# A nanobody against a BMC domain from Eubacteriales

## The starting design

The starting design is a 121-residue nanobody that sets its CDR loops against a helical face of the target, a bacterial microcompartment (BMC) domain from Eubacteriales. Every structure and binding effect described here is computed, and none is measured.

Target sequence: MLTIRIILAPDSGTVNLLSRRTGPDGKVRLQEKRPGAIGLFEARLPDLYYYADCAVKASNVAAIEISGNCPQHVSTIALLGDVEAVRHSLGVIRQLEAEGGKDEI

Starting nanobody: QVQLVESGGGLVQAGDSLRLSCAASGLISSIKIMGWFRQAPGREREFVASILVKVGVTYGTDSVKGRFAISRDNAKNTMYLQMNSLKPEDTAVYYCAASRGYRLDPKSAYWGQGTQVTVSS

A model of the two together, with the target as the first chain:
């Protein structure tokens, strides 16, 4: 099941919490420009990376992976960008799920 | 190949409402996103709003937020733009667009022929 959340105008404390859970590239992206929104989605790894790639191609967002103590087959991507760009990319992910696009290649 | 036909344009007074329609036909099963652009005389064509066809998520420009609403009837393969509180600055040719990708790229999108909206003061 796909879990999606959006954080509008994220508080600096929230950004700091996320910064602690991403690698050096993700930390740089969070510091370069305060995002207007952060979109979070959780998926199994094949879907996770497929959806991340579709998201960055669909709008002007950056994708960073958020690490945790989750099972190795499920993880979280944070999408960083302006509110409308993040909303669009999350919509694309929902549409990909609804289409069952993970069934065939 | 995809055909897009706009309708619903016309001459109205400031403050009036109009609803534009865009009927899609042809090989439309792979269309992922539809939207509206507009072009005023002497200006570049500008994005107005878009809708993801399956899940109905919308995205719109700030200048029309609160006044224009995009929607779609999946059964009829028809997209709508409800335009409320019209202003003379909304005067333009309105174009329907559709894409097989998840972005309305002007170079790869399908386009309608446009419908004129004129708002008099």
């Amino acid at each position: 099941m796909l879990t999606i959340r959006i954080i509008l105008a994220p508080d600096s404390g929230t950004v700091n919490l996320l910064s602690r859970r991403t690698g050096p590239d993700g930390k740089v992206r969070l510091q370069e420009k305060r995002p207007g929104a952060i979109g979070l989605f959780e998926a199994r790894l094949p879907d996770l990376y497929y959806y991340a790639d579709c998201a960055v191609k669909a709008s002007n967002v950056a994708a960073i992976e958020i690490s945790g103590n989750c099972p190795q087959h499920v993880s979280t991507i944070a999408l960083l960008g302006d509110v409308e760009a993040v909303r669009h990319s999350l919509g694309v992910i929902r549409q990909l799920e609804a289409e069952g696009g993970k069934d065939e290649i | 190949q995809v055909q897009l036909v706009e309708s619903g344009g016309g001459l109205v007074q400031a403050g009036d409402s109009l609803r534009l329609s865009c009927a899609a036909s042809g090989l439309i099963s792979s269309i992922k996103i539809m939207g509206w652009f507009r072009q005023a005389p002497g200006r570049e064509r500008e994005f107005v709003a878009s809708i993801l066809v399956k899940v109905g998520v919308t995205y719109g420009t700030d200048s029309v937020k609160g006044r224009f609403a995009i929607s779609r009837d999946n059964a009829k393969n028809t997209m709508y733009l409800q335009m409320n509180s019209l202003k003379p600055e909304d005067t333009a040719v309105y174009y329907c667009a559709a894409s097989r990708g998840y972005r309305l790229d002007p170079k790869s999108a399908y386009w309608g022929q446009g419908t004129q909206v004129t708002v008099s003061s």

Numbering is sequential along each chain and follows no antibody scheme. The binder's CDR2 lies along the target helix running from Glu84 to Glu99. Binder Leu52, Val55 and Val57 cover the stretch from Gly91 to Gln95, while binder Tyr59 and framework Lys65 meet Glu84. Target Gln95 forms hydrogen bonds with the backbone of binder residues 32, 53, 54 and 55. Lys32 in CDR1 makes a salt bridge to target Glu99, and CDR3 contributes Tyr102 and Arg103.

Each mutant is compared with the parent sequence, meaning the best design up to that point. Swaps are always in the binder.

## The loops around target Val92

The first mutant changes Tyr102 to Arg, and it comes out behind in the prediction. The tyrosine lies against target Val92, Gln95 and Leu96, hydrogen-bonds to Glu99 and makes a backbone hydrogen bond with His88. The mutant cannot be placed with confidence. Arginine could in principle pair with Glu99, but a flexible, charged chain is probably a poor substitute for a ring on this largely nonpolar patch.

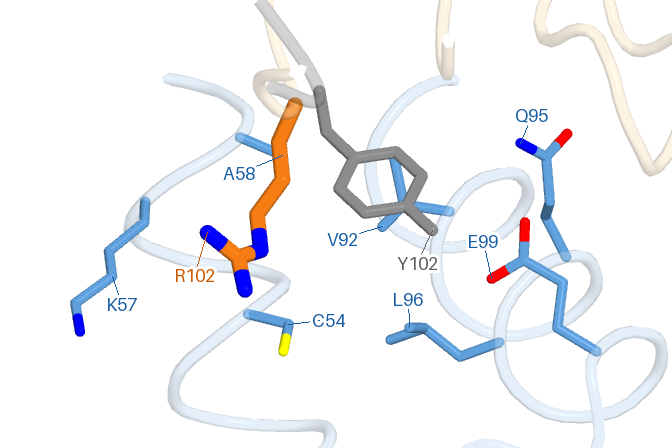
Tyr102 to Arg, overlaid on the parent's pose near target Val92, Gln95, Leu96 and Glu99, with the old side chain gray, the new one orange and target residues blue. The close-ups each come from a single predicted structure, whose polar contacts are dashed; the text counts only contacts that most of the models share.

Swapping Leu52 to Met reduces predicted binding. Leucine rests on target Gly91 and Val92, where the glycine's lack of a side chain leaves room for a close approach. Methionine is also hydrophobic, but it is longer and unbranched and may fill that space less neatly. No reliable pose emerges to test the idea.

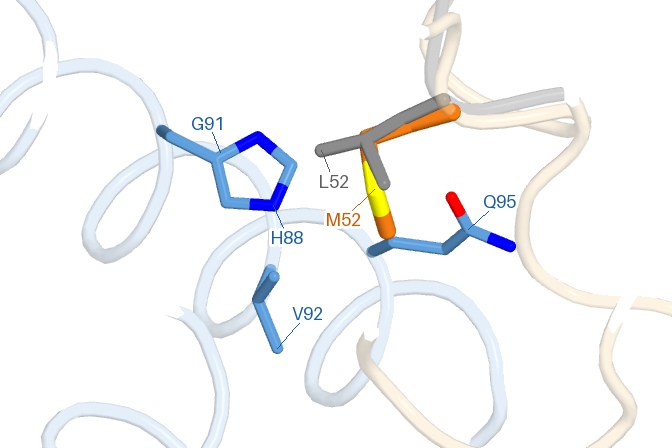
Leu52 to Met, with target His88, Gly91, Val92 and Gln95.

With Arg103 to Tyr, predicted binding is reduced. The arginine leans on target Ala58, on a second helix. A rigid ring may be harder to accommodate there, though the mutant's placement is too uncertain to tell.

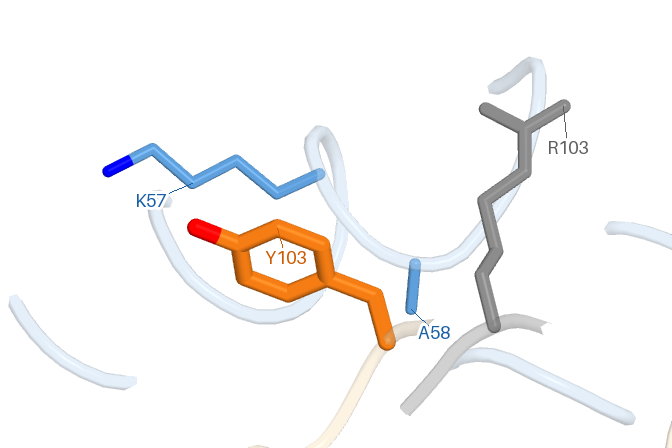
Arg103 to Tyr, beside target Lys57 and Ala58.

A mutant combining Ile28 to Leu, Ile33 to Ala and Val55 to Gly comes out behind in the prediction. In the parent sequence, Ile28 has no consistent target contact and Ile33 only grazes target His88. Val55 sits against target Arg94 and Gln95, so glycine removes a contacting side chain and may loosen the loop. That is a plausible cause, but the swaps come together and yield no dependable pose.

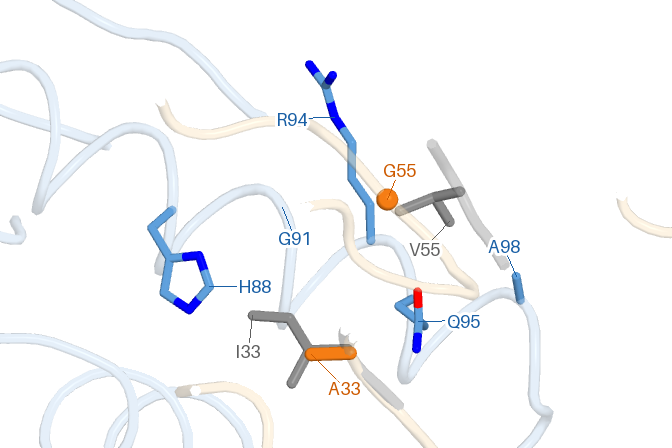
Val55 to Gly and Ile33 to Ala, overlaid on the parent's pose near target His88, Gly91, Arg94 and Gln95.

## CDR2 over target Gly91 and Gln95

Predicted binding is reduced when the swap is Leu52 to Gly. No side chain remains to cover target Gly91 and Val92, and the mutant finds no convincing position on the target.

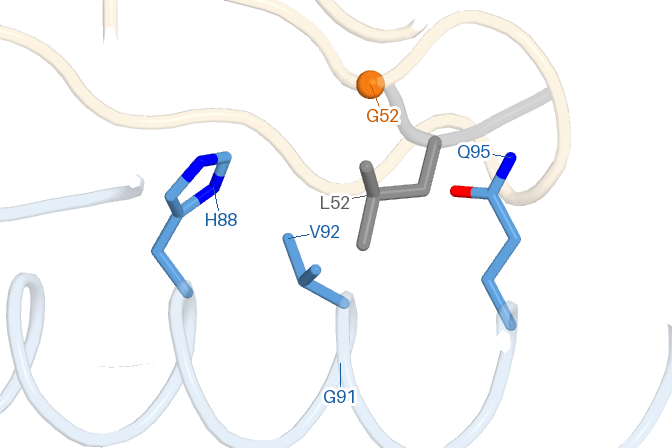
Leu52 to Gly, shown with target His88, Gly91, Val92 and Gln95.

Leu52 to Ile also comes out behind in the prediction, with its pose unresolved. Isoleucine matches leucine in size and hydrophobicity but branches closer to the backbone. The contact with target Gly91 and Val92 therefore seems to depend on shape.

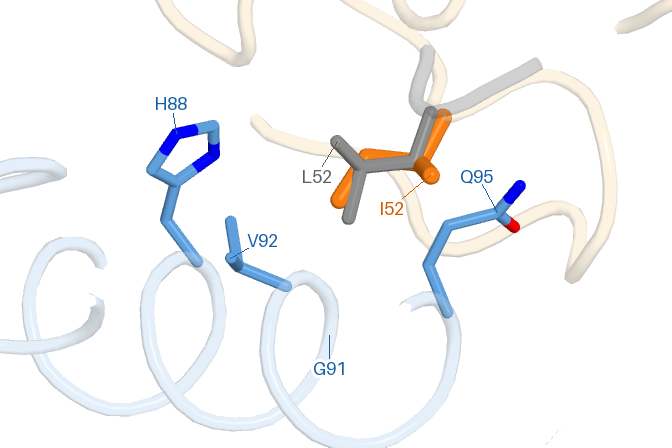
Leu52 to Ile, facing target His88, Gly91, Val92 and Gln95.

For Leu52 to Ser, the prediction is again reduced binding. A short polar side chain offers little to the nonpolar surface that leucine covers, and the complex is not modelled with confidence. Taken together, the swaps at this position suggest a need for leucine's particular reach and branching.

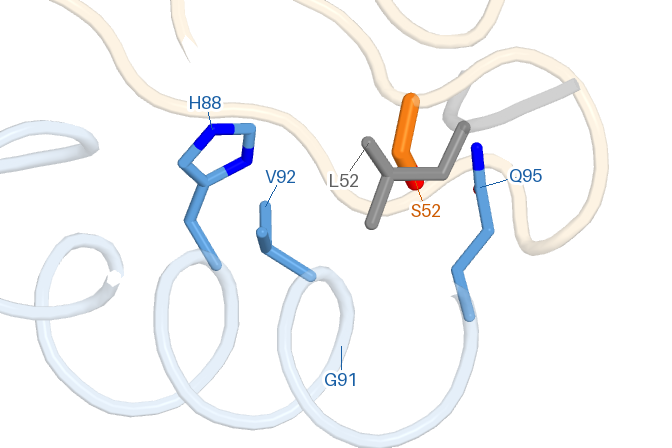
Leu52 to Ser, near target His88, Gly91, Val92 and Gln95.

Changing Val53 to Tyr puts the mutant behind in the prediction. Valine engages target Gln95 only through its backbone, which tyrosine shares, so the contacts do not explain the result. The bulky ring might distort the loop, but there is no trustworthy pose to show it.

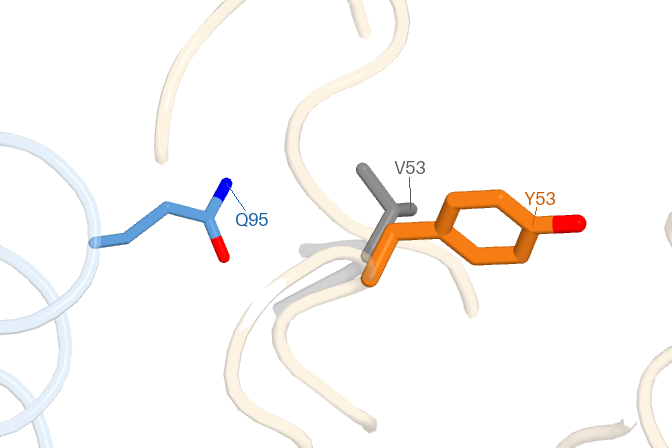
Val53 to Tyr, next to target Gln95.

## Aromatic and aliphatic contacts across the face

Tyr59 to Trp, Tyr102 to Trp and Asp105 to Glu together come out far ahead in the prediction. Where binder Tyr59 meets only target Glu84, Trp59 spreads over the target's Ser59, Glu84, Ala85 and His88. Binder Trp102 keeps the contacts with Val92, Gln95 and Leu96 and the backbone bond to His88, and it reaches Ala58 while giving up the hydrogen bond to Glu99. Binder residue 105 has no lasting target contact in either form, and binder Lys54 loses touch with target Ala98.

The broader rings probably help by covering more surface, although no mutant separates the three swaps. All three are carried forward in the new parent sequence.

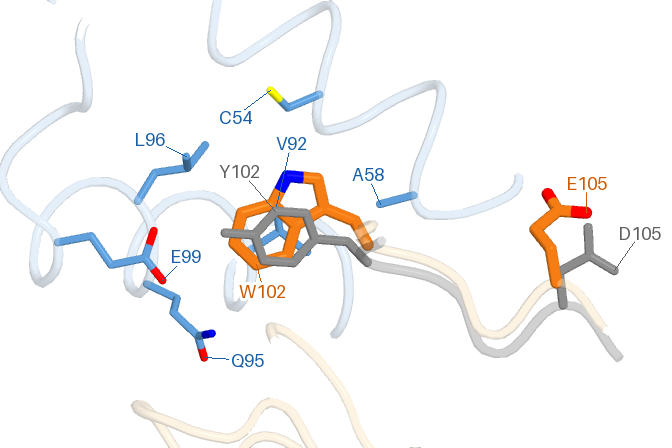
Tyr102 to Trp and Asp105 to Glu, with target Ala58, Val92, Gln95, Leu96 and Glu99.

Predicted binding is sharply reduced by the combination of Leu52 to Val, Val53 to Pro and Arg103 to Ile. In this parent, Leu52 touches target His88 as well as Gly91 and Val92, and Arg103 hydrogen-bonds to the backbone of target Ala58. Valine has less reach, isoleucine has no side-chain donor, and proline restricts a backbone that bonds to target Gln95. Any of these could matter, and the mutant has no credible pose.

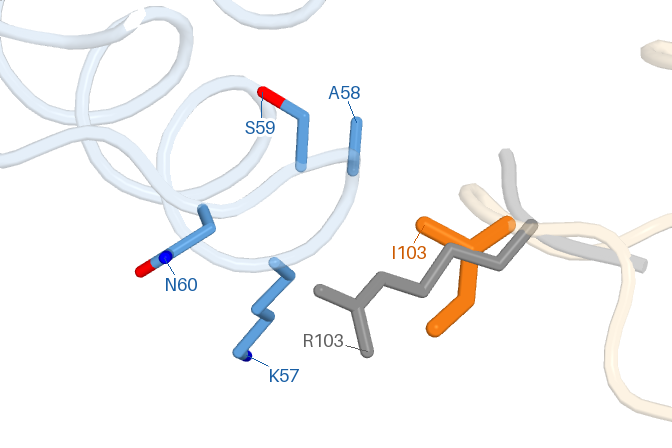
Arg103 to Ile, overlaid on the parent's pose beside target Lys57, Ala58, Ser59 and Asn60.

The mutant with Ile33 to Leu, Val55 to Ile and Arg103 to Lys comes out far behind in the prediction. Leu33 sits more fully against target His88, and Ile55 keeps valine's contacts. Lys103 still touches target Ala58 but lacks the hydrogen bond to its backbone.

Elsewhere, binder Leu52 trades target His88 for Gln95 and binder Lys54 regains Ala98, while Val57 leaves target Gly91 and Trp59 leaves target Ser59. These conservative swaps seem to shift the fit as a whole, and the loss cannot be assigned to any one of them.

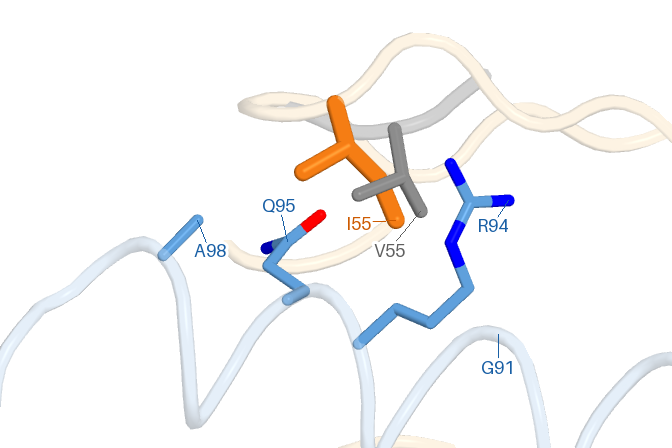
Val55 to Ile, with target Gly91, Arg94, Gln95 and Ala98.

Combining Val53 to Ile, Val57 to Thr and Trp102 to Tyr greatly reduces predicted binding and leaves the pose uncertain. The swaps enlarge residue 53, bring a hydroxyl to the nonpolar contact with target Gly91, and shrink the ring that spans target Ala58 to Leu96. The result fits a preference for tryptophan at binder position 102 without isolating it.

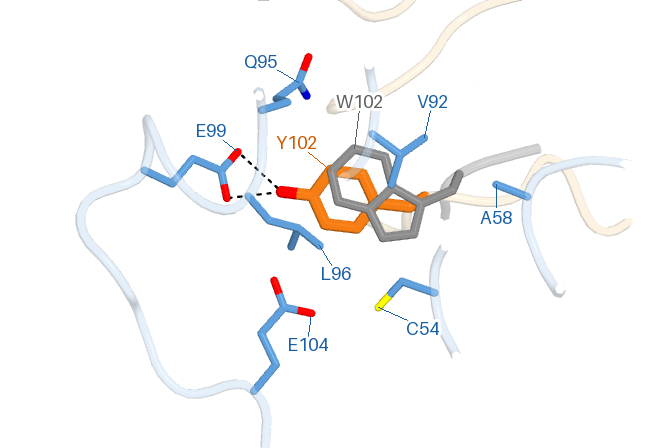
Trp102 to Tyr, among target Ala58, Val92, Gln95, Leu96 and Glu99.

With Lys32 to Ser, Trp59 to Ser and Arg103 to Tyr, the mutant falls far behind in the prediction. Serine cannot form the salt bridge to target Glu99 or replace the broad ring over target Glu84, Ala85 and His88. The tyrosine swap was already unfavorable alone in the starting design. The losses may add up, though no firm pose is available to apportion them.

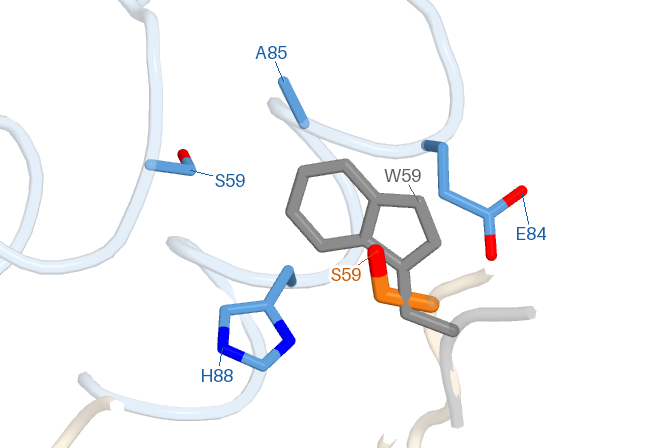
Trp59 to Ser, with the target's Ser59, Glu84, Ala85 and His88.

## Polar contacts at target Gln95 and Glu99

Lys54 to Thr reduces predicted binding. Threonine keeps the backbone bond to target Gln95, still lies against Gln95 and Glu99, and adds a hydrogen bond to Glu99. However, binder Leu52 loses target His88, and binder Trp59 loses target Ser59 and Ala85. The new bond apparently does not make up for the poorer fit elsewhere, and removing a positive charge near Glu99 may also count.

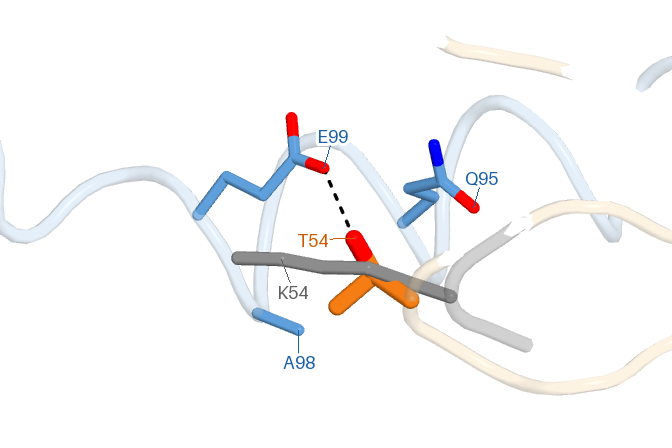
Lys54 to Thr, beside target Gln95, Ala98 and Glu99.

Predicted binding is improved by Lys32 to Arg. Both residues make a backbone hydrogen bond with target Gln95 and a salt bridge with Glu99, so the contacts alone do not account for the gain. Arginine's flat guanidinium group may pair better with the carboxylate. This swap is carried forward in the parent sequence.

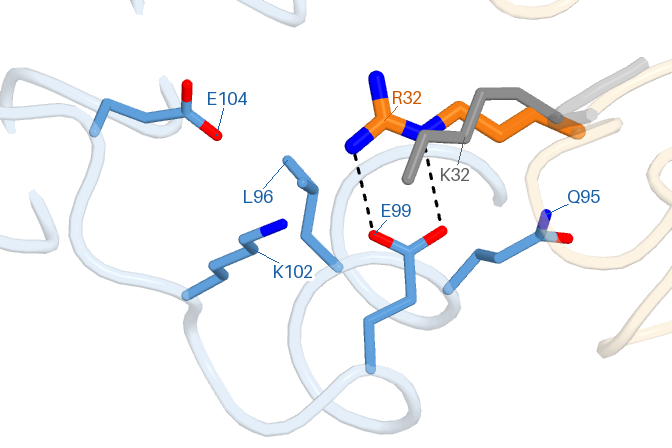
Lys32 to Arg, near target Gln95, Leu96, Glu99, Lys102 and Glu104.

Val53 to Thr leaves predicted binding essentially unchanged. Threonine is close to valine in shape, keeps the backbone bond to target Gln95 and adds a side-chain hydrogen bond to it. The cost of taking the hydroxyl out of water may offset that bond. The parent sequence keeps valine.

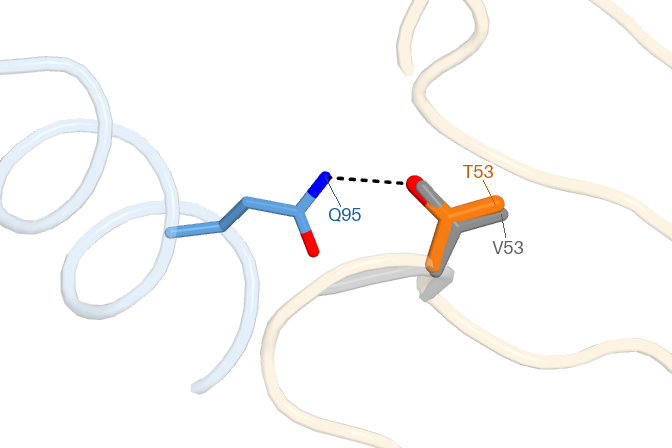
Val53 to Thr, with target Gln95.

## The whole interface

The best design overall carries Lys32 to Arg, Tyr59 to Trp, Tyr102 to Trp and Asp105 to Glu. It comes out far ahead of the starting design in the prediction, and its interface is modelled with moderate confidence.

Final nanobody: QVQLVESGGGLVQAGDSLRLSCAASGLISSIRIMGWFRQAPGREREFVASILVKVGVTWGTDSVKGRFAISRDNAKNTMYLQMNSLKPEDTAVYYCAASRGWRLEPKSAYWGQGTQVTVSS

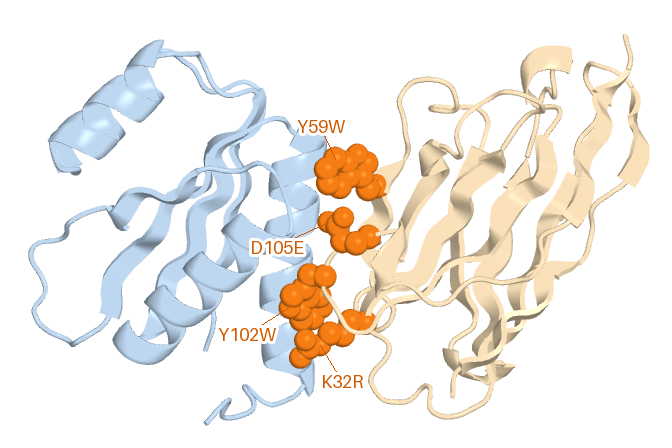
The final complex, with the target pale blue, the binder pale orange and the side chains that differ from the start as orange spheres.

## What this target wants

The predictions favor a binder that holds target Gln95 with backbone hydrogen bonds and covers the surrounding helix with closely fitted nonpolar side chains. They favor leucine at binder position 52, over target His88, Gly91 and Val92. Tryptophans at binder positions 59 and 102 flank it, although their benefit is seen only jointly and alongside Glu105. Valines remain at 55 and 57, where alternatives are tried only in combinations.

Opposite target Glu99, the predictions prefer arginine to lysine at binder position 32 and lysine to threonine at 54. They also favor keeping Arg103 against target Ala58. The binder's Lys65 pairs with target Glu84 but is never varied. Binder position 53 accepts a small branched residue, either valine or threonine.

The swaps to avoid, by these predictions, are those that shrink or reshape Leu52, put a bulky ring at 53 or 103, or replace the ring at 102 with arginine. An added hydrogen bond is not enough by itself to improve predicted binding on this face.